Shaping a helical minibinder against an OmpR/PhoB-type domain

The starting design is a helical minibinder of 77 residues, and the model cannot place it on its target with any confidence. That target is an OmpR/PhoB-type domain-containing protein from Sphingomonadales, possibly represented here by a single domain. All structures and binding effects that follow are computed, not measured.

Target sequence: MRAGPVTLDLFYRDGRLDGRWLGLHPREFGLLWRLAEARGMPITRRQLLRDVWRIEHPPETNSLAVHVSRLRAKLAVSACSWLVETHPQGGYRLAARPAAIPCEAQCA

Starting binder: QNFKEVSKRVKRLLNSLVRSGKISSEAAKELFEIFEKKRERMAGISAEKIERNIKDLVEEYSPEELKEIIKLIKAEQ

Computed backbone of the complex, before any changes:
């Protein structure tokens, strides 16, 4: 499956970007996979916790936001942190493309 | 690049999972076939990560869910 420029591999549970493995944690992989399945539709925080964590209560030490931050950091090595977009009402979506030129051109 | 060494570890793990009743011998065979077909992508992935991923799949998913995951992996082809 593809998540924009990332190729996701279910067997290795990792993403490949720019000819290298991202080194995704299983939860980071699951997050990116779930967002890619939605094809850019926003997924709520509750739905992500249910679908990716498969739990009725989240672990105290690792929140959804922490895993999103770590996933974005790994994508940032290839300037692709834009791929995981925060939804204003809580939740996330897979962005279709980066904002036009990263803020340098001041998006209209 | 030690595909032969990694293959021995993966096969040993899969056999252990079958003997403990955690997966069927059919699922183990399919998972090993997937591993073999993906050997060119093994670079940059440790044997420990491959073993952990297999254990996680078996522990986190029911036998029927695991069958669906195997189908999805094969379809990625």
């Amino acid at each position: 499956m593809r998540a924009g420029p990332v190729t996701l591999d279910l067997f290795y549970r990792d993403g490949r970007l720019d000819g290298r493995w991202l080194g995704l944690h299983p939860r980071e992989f699951g997050l990116l996979w779930r967002l890619a399945e939605a094809r850019g539709m926003p997924i709520t925080r509750r739905q992500l916790l249910r679908d990716v964590w498969r739990i009725e209560h989240p672990p105290e030490t690792n929140s959804l936001a922490v895993h999103v931050s770590r996933l974005r950091a790994k994508l940032a090595v290839s300037a692709c942190s834009w791929l995981v977009e925060t939804h204003p009402q809580g939740g996330y979506r897979l962005a279709a493309r980066p904002a036009a030129i990263p803020c340098e051109a001041q998006c209209a | 690049q030690n595909f032969k060494e990694v293959s021995k570890r993966v096969k040993r793990l899969l056999n252990s999972l079958v003997r403990s009743g955690k997966i069927s011998s059919e699922a183990a065979k399919e998972l090993f076939e997937i591993f073999e077909k993906k050997r060119e992508r093994m670079a940059g992935i440790s044997a420990e990560k491959i073993e952990r991923n297999i254990k996680d799949l078996v522990e986190e998913y029911s036998p029927e869910e695991l069958k669906e995951i195997i189908k999805l992996i094969k379809a990625e082809q």

Each design makes one or more swaps in the parent, the best binder so far, and is compared with it.

Tyrosine in place of Lys49, in the binder's third helix, is predicted to weaken binding. An aromatic ring replaces a flexible positive charge, but neither version has a reliable pose to explain the difference. The parent stays.

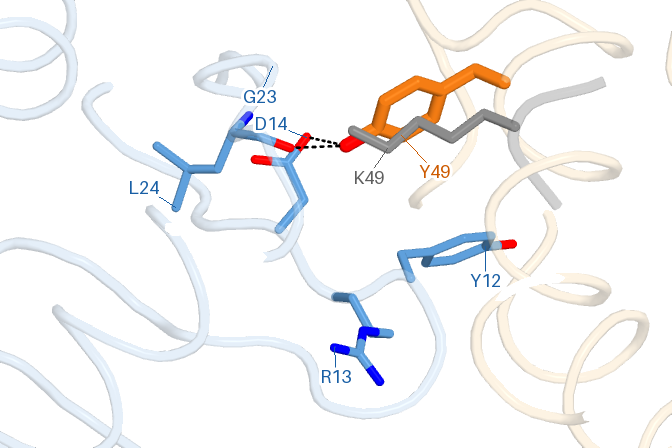
Tyrosine in place of Lys49 near target Arg13, Asp14 and Leu24, with the old side chain gray, the new one orange and target residues blue. Throughout, dashed lines are the polar contacts of just the one model drawn; the description keeps to bonds found in a majority of the models.

With serine in place of Ile73, in the fourth helix, the design is less likely to bind, by the model. Serine offers much less nonpolar surface, though the pose remains too uncertain to identify a lost contact. The swap is dropped.

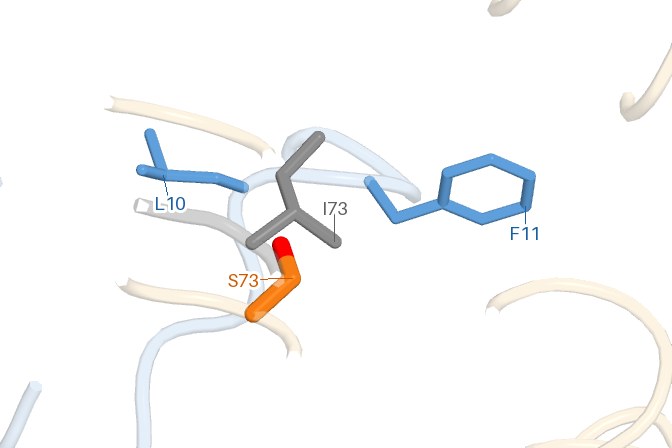
Serine in place of Ile73, near target Leu10 and Phe11.

Leucine in place of Phe35, in the second helix, and methionine in place of Leu57, in the third, are together predicted to strengthen binding greatly. A credible pose appears, with Leu35 resting against target Phe11 and Met57 grazing target Phe11 and Arg13. The smaller leucine may leave room for the target's ring, but neither swap is tested alone. This design becomes the parent.

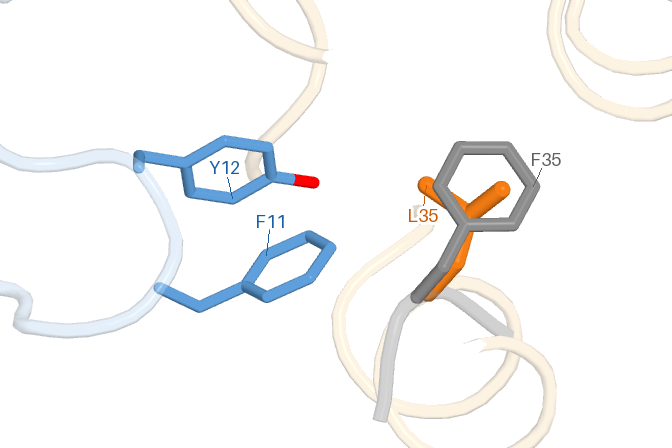
Leucine in place of Phe35, near target Phe11 and Tyr12.

Glutamate in place of both Ala43, in the loop between the second and third helices, and Ile69, in the fourth helix, makes binding more likely, by the model. Position 43 keeps its backbone hydrogen bond to target Trp21, and position 69 still only brushes target Leu10. Elsewhere, binder Glu76 now settles against Leu10. The swapped residues' own contacts do not explain the gain, but both are carried forward.

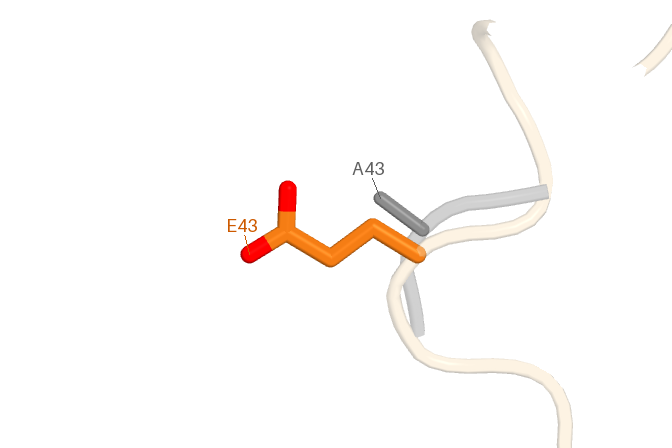
Glutamate in place of Ala43, with no target residue close enough to be drawn.

Glutamate in place of loop residue Arg41, with glutamine in place of Asn53 in the third helix, is predicted to weaken binding sharply. The pose becomes unreliable. In the parent, Arg41 lies against the like-charged target Arg16 and bonds through its backbone to target Trp21. Asn53 hydrogen-bonds to the backbone of target Phe11 and Tyr12, a geometry that a longer amide may be unable to match. Neither swap is kept.

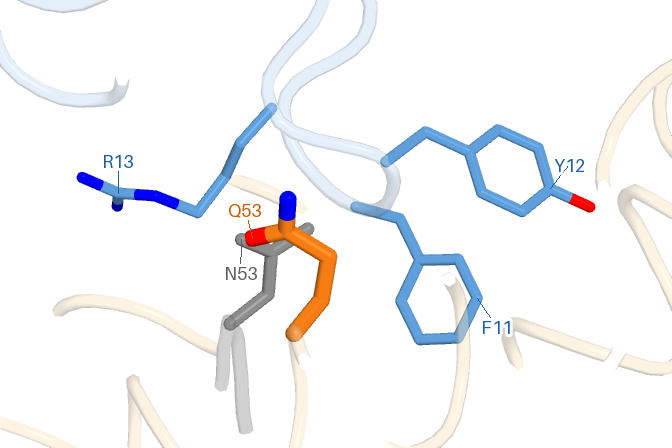
Glutamine in place of Asn53, near target Phe11, Tyr12 and Arg13.

The next design has isoleucine in place of Leu31 in the second helix, and arginine in place of Lys49 and tyrosine in place of Glu60 in the third. By the model, it is less likely to bind. Position 31 still grazes target Phe11, and Arg49 preserves the salt bridge to target Asp14. Tyr60 hydrogen-bonds to target Arg54 but lacks glutamate's salt bridges to target Arg13 and Arg54. Binder Ile50 also loses its packing on Phe11, and Asn53 its bond to that residue's backbone. These losses may outweigh the new contacts, and the parent stands.

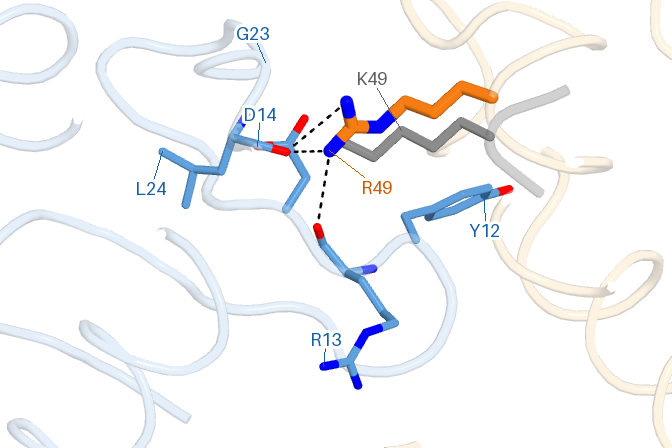
Arginine in place of Lys49, near target Arg13, Asp14 and Leu24.

Aspartate in place of Arg41 and leucine in place of Glu76, near the end of the fourth helix, are predicted to weaken binding. Asp41 retains the backbone bond to target Trp21 but leaves target Arg16. Leu76 lies against target Trp33 and cannot make glutamate's side-chain hydrogen bond to the backbone of target Leu10. Relieving like-charge pairings at both positions is evidently not enough, and the design is set aside.

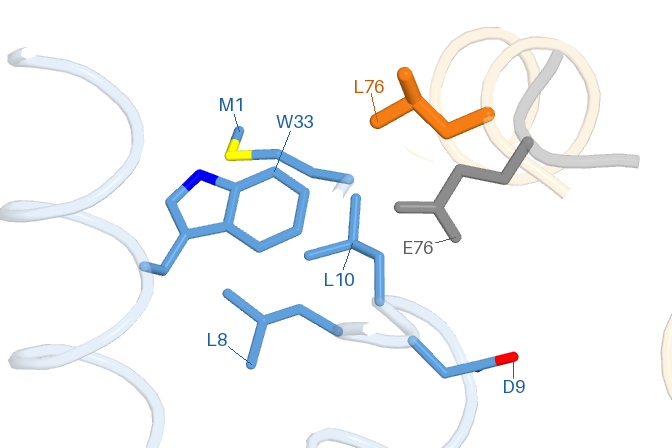
Leucine in place of Glu76, near target Asp9, Leu10 and Trp33.

Lysine in place of Leu35, combined with serine in place of Ile73, leaves the design far less likely to bind, by the model. Both original residues cover target Phe11, and Ile73 also covers target Leu10. Charged and polar replacements probably suit this greasy patch poorly, and no dependable pose remains. The parent is retained.

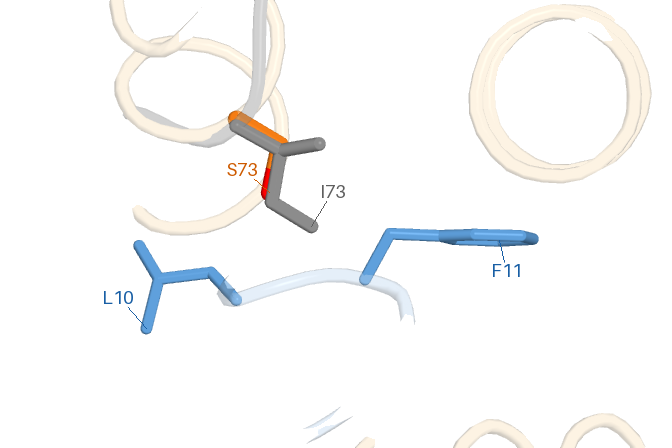
Serine in place of Ile73, laid onto the parent's pose near target Leu10 and Phe11.

Tyrosine in place of Arg39 and valine in place of Gly44, both in the loop, together with methionine in place of Asn53, are predicted to weaken binding severely. The model can no longer place the binder. Arg39 and Gly44 only skim target Tyr12 and Trp21, respectively, whereas Asn53 makes backbone-directed hydrogen bonds that methionine cannot reproduce. Valine may also strain a loop built around glycine. All three swaps are discarded.

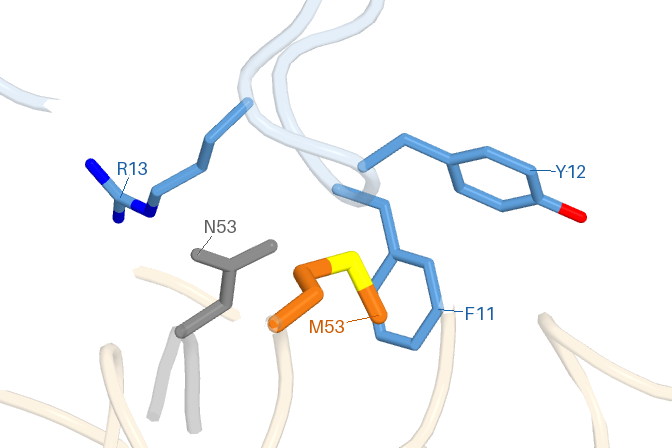
Methionine in place of Asn53, near target Phe11, Tyr12 and Arg13.

With serine in place of Glu43 and arginine in place of Ile73, binding is much less likely, by the model. The pose is again uncertain. Position 43 bonds to target Trp21 through its backbone, which serine could also do, so suspicion falls on the charge introduced beside target Leu10 and Phe11. The parent is unchanged.

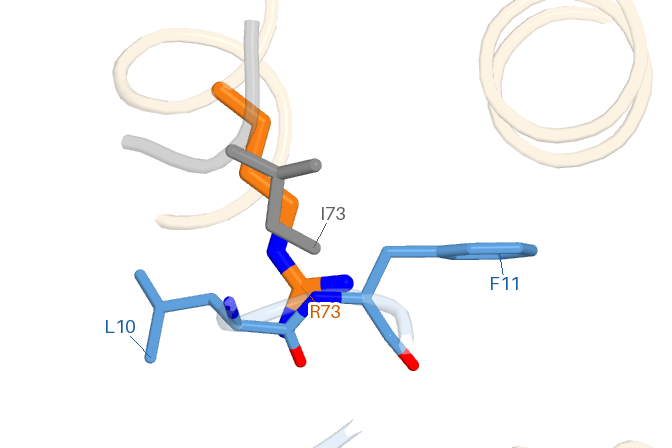
Arginine in place of Ile73, laid onto the parent's pose near target Leu10 and Phe11.

Alanine in place of Ile34, in the second helix, is predicted to weaken binding greatly. Isoleucine presses against target Phe11, and trimming it to a methyl group leaves no reliable pose. This parent seems to need that packing, so it keeps Ile34.

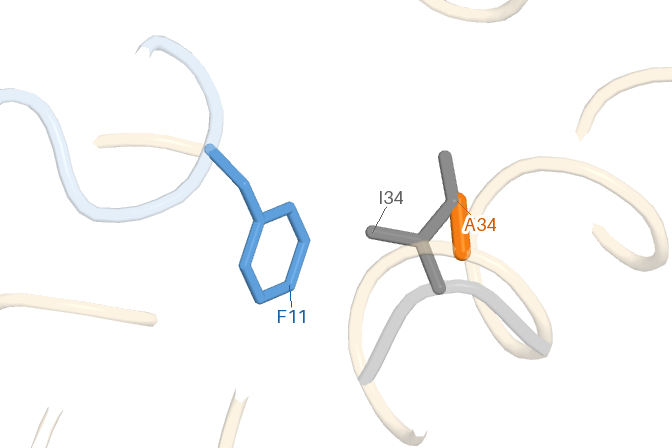
Alanine in place of Ile34, laid onto the parent's pose near target Phe11.

Histidine in place of Met57, isoleucine in place of Glu60 and aspartate in place of Glu76 make binding less likely, by the model. His57 sits more fully against target Arg13, but Ile60 forfeits the salt bridges to target Arg13 and Arg54. The shorter Asp76 bonds to the backbone of target Met1 instead of Leu10. Binder Ile50 and Asn53 again lose contacts with target Phe11. These swaps go no further.

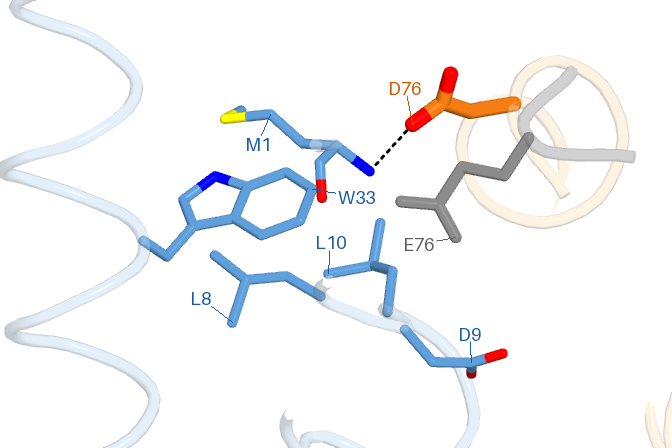
Aspartate in place of Glu76, near target Met1, Asp9 and Leu10.

Arginine in place of Lys38 in the second helix, with arginine in place of Leu72 and glutamine in place of Glu76 in the fourth, is predicted to strengthen binding. Arg38 keeps lysine's salt bridge to target Asp9 and its contacts with target Phe11 and Tyr12, while adding packing on Asp9. Arg72 leans on target Leu10, which leucine only grazed. Gln76 removes a negative charge near Asp9 and bonds to the backbone of target Leu8 as well as Leu10, as an amide donor can. Each may contribute, although binder Arg41 loses its packing on target Arg16. This is the new parent.

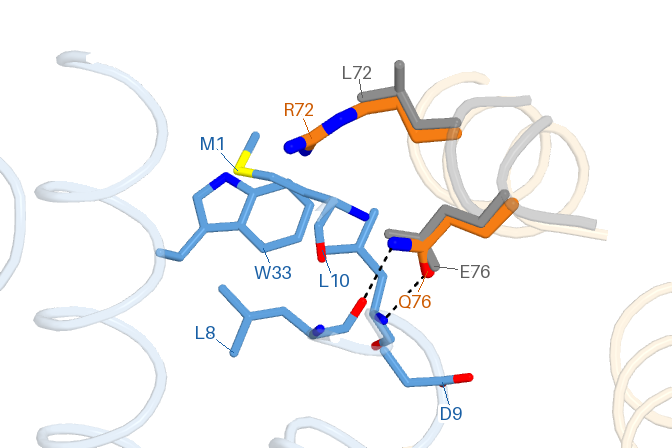
Glutamine in place of Glu76 and arginine in place of Leu72, near target Leu8, Asp9 and Leu10.

Histidine in place of Arg38 and methionine in place of Glu69 give a design that the model finds far less likely to bind. His38, shorter and mostly neutral, reduces the salt bridge with target Asp9 to a hydrogen bond, and binder Ile50 slips off target Phe11. Met69 gains packing on target Leu10, apparently too little to compensate. The parent remains.

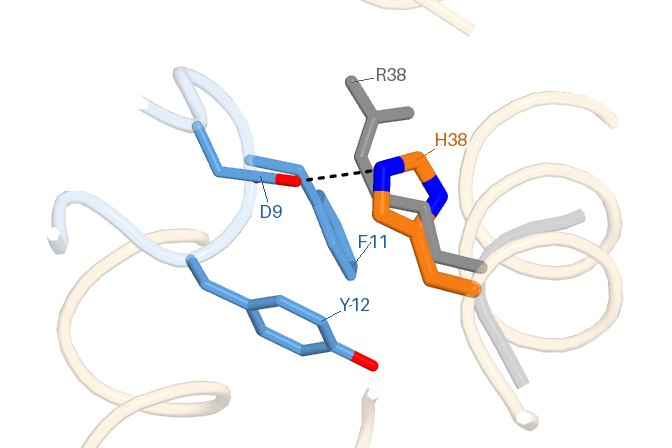
Histidine in place of Arg38, near target Asp9, Phe11 and Tyr12.

Alanine in place of Glu43, arginine in place of loop residue Ile45 and lysine in place of Arg72 are predicted to weaken binding substantially. Positions 43 and 72 keep their contacts. Arg45 still lies against target Tyr12 and Trp21 and adds a salt bridge to target Asp14, but binder Lys49 loses its own bridge to that aspartate. The two positive residues may be competing for one partner. None of the swaps is adopted.

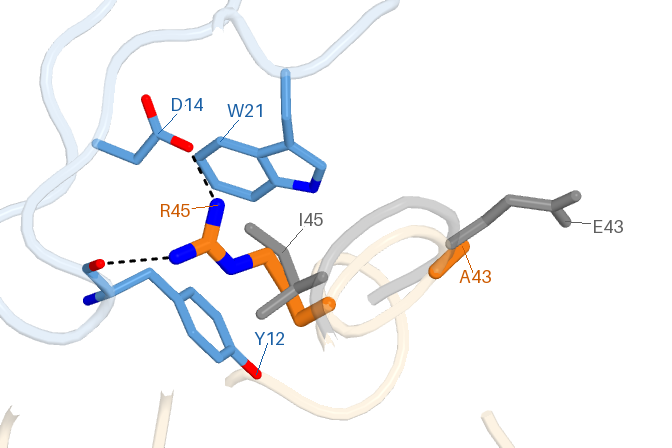
Arginine in place of Ile45 and alanine in place of Glu43, near target Tyr12, Asp14 and Trp21.

Alanine in place of Ile34, made in the current parent, is predicted to strengthen binding. Alanine now maintains the contact with target Phe11, while binder Arg72 comes away from target Leu10. The contacts do not explain the gain. The same swap was very costly before Arg38, Arg72 and Gln76 arrived, so its effect depends on the rest of the binder. Ala34 is carried forward.

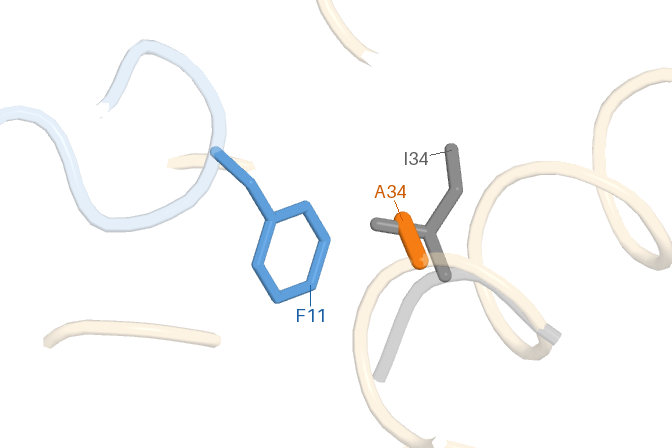
Alanine in place of Ile34, near target Phe11.

Lysine in place of Ile45, with leucine in place of both Ile73 and Gln76, makes binding far less likely, by the model. No trustworthy pose survives. Lysine brings charge to the contact with target Tyr12 and Trp21, Leu73 alters the shape facing target Leu10 and Phe11, and Leu76 cannot make glutamine's hydrogen bonds. Any of these could be responsible, and the parent is kept.

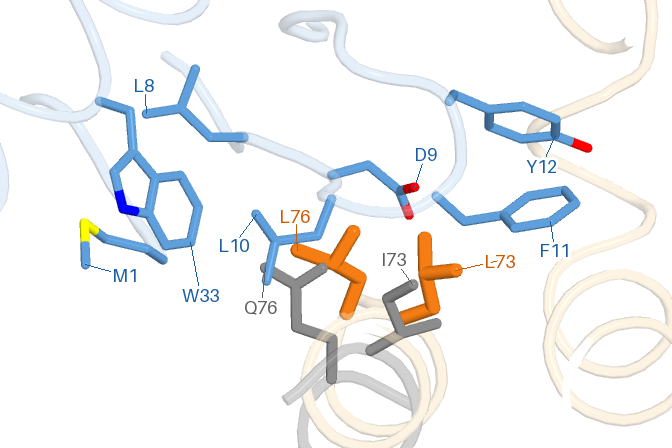
Leucine in place of Gln76 and Ile73, laid onto the parent's pose near target Leu8, Leu10 and Phe11.

The best design overall therefore carries Ala34, Leu35, Arg38, Glu43, Met57, Glu69, Arg72 and Gln76. It has a confidently modelled interface and is predicted to bind far more strongly than the start.

Final binder: QNFKEVSKRVKRLLNSLVRSGKISSEAAKELFEALEKRRERMEGISAEKIERNIKDMVEEYSPEELKEEIKRIKAQQ

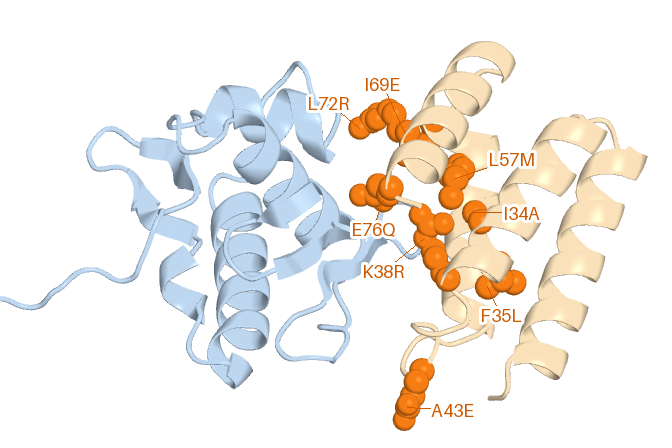
The final complex, with the target pale blue, the binder pale orange and side chains that differ from the start as orange spheres.

The predictions favor a binder that wraps the target loop of Leu10, Phe11 and Tyr12 in nonpolar side chains. Binder Leu31, Ala34, Leu35, Ile50 and Ile73 surround Phe11, while Ile45 covers target Tyr12 and Trp21. The preferred size at position 34 depends on the surrounding sequence.

Around this core, the model favors amides that bond to the target's backbone, Asn53 and Gln76, along with complementary charges. Binder Arg38 and Arg41 pair with target Asp9, Lys49 with target Asp14, and Glu60 with target Arg13. The backbone at binder positions 41 and 43 holds target Trp21.

The predictions argue against charged or polar residues at 35 and 73, positive charge at 45, replacing Asn53, losing the charge at 38 or 60, and leucine or aspartate at 76. Most of these warnings come from combined swaps, so the share of each position remains uncertain.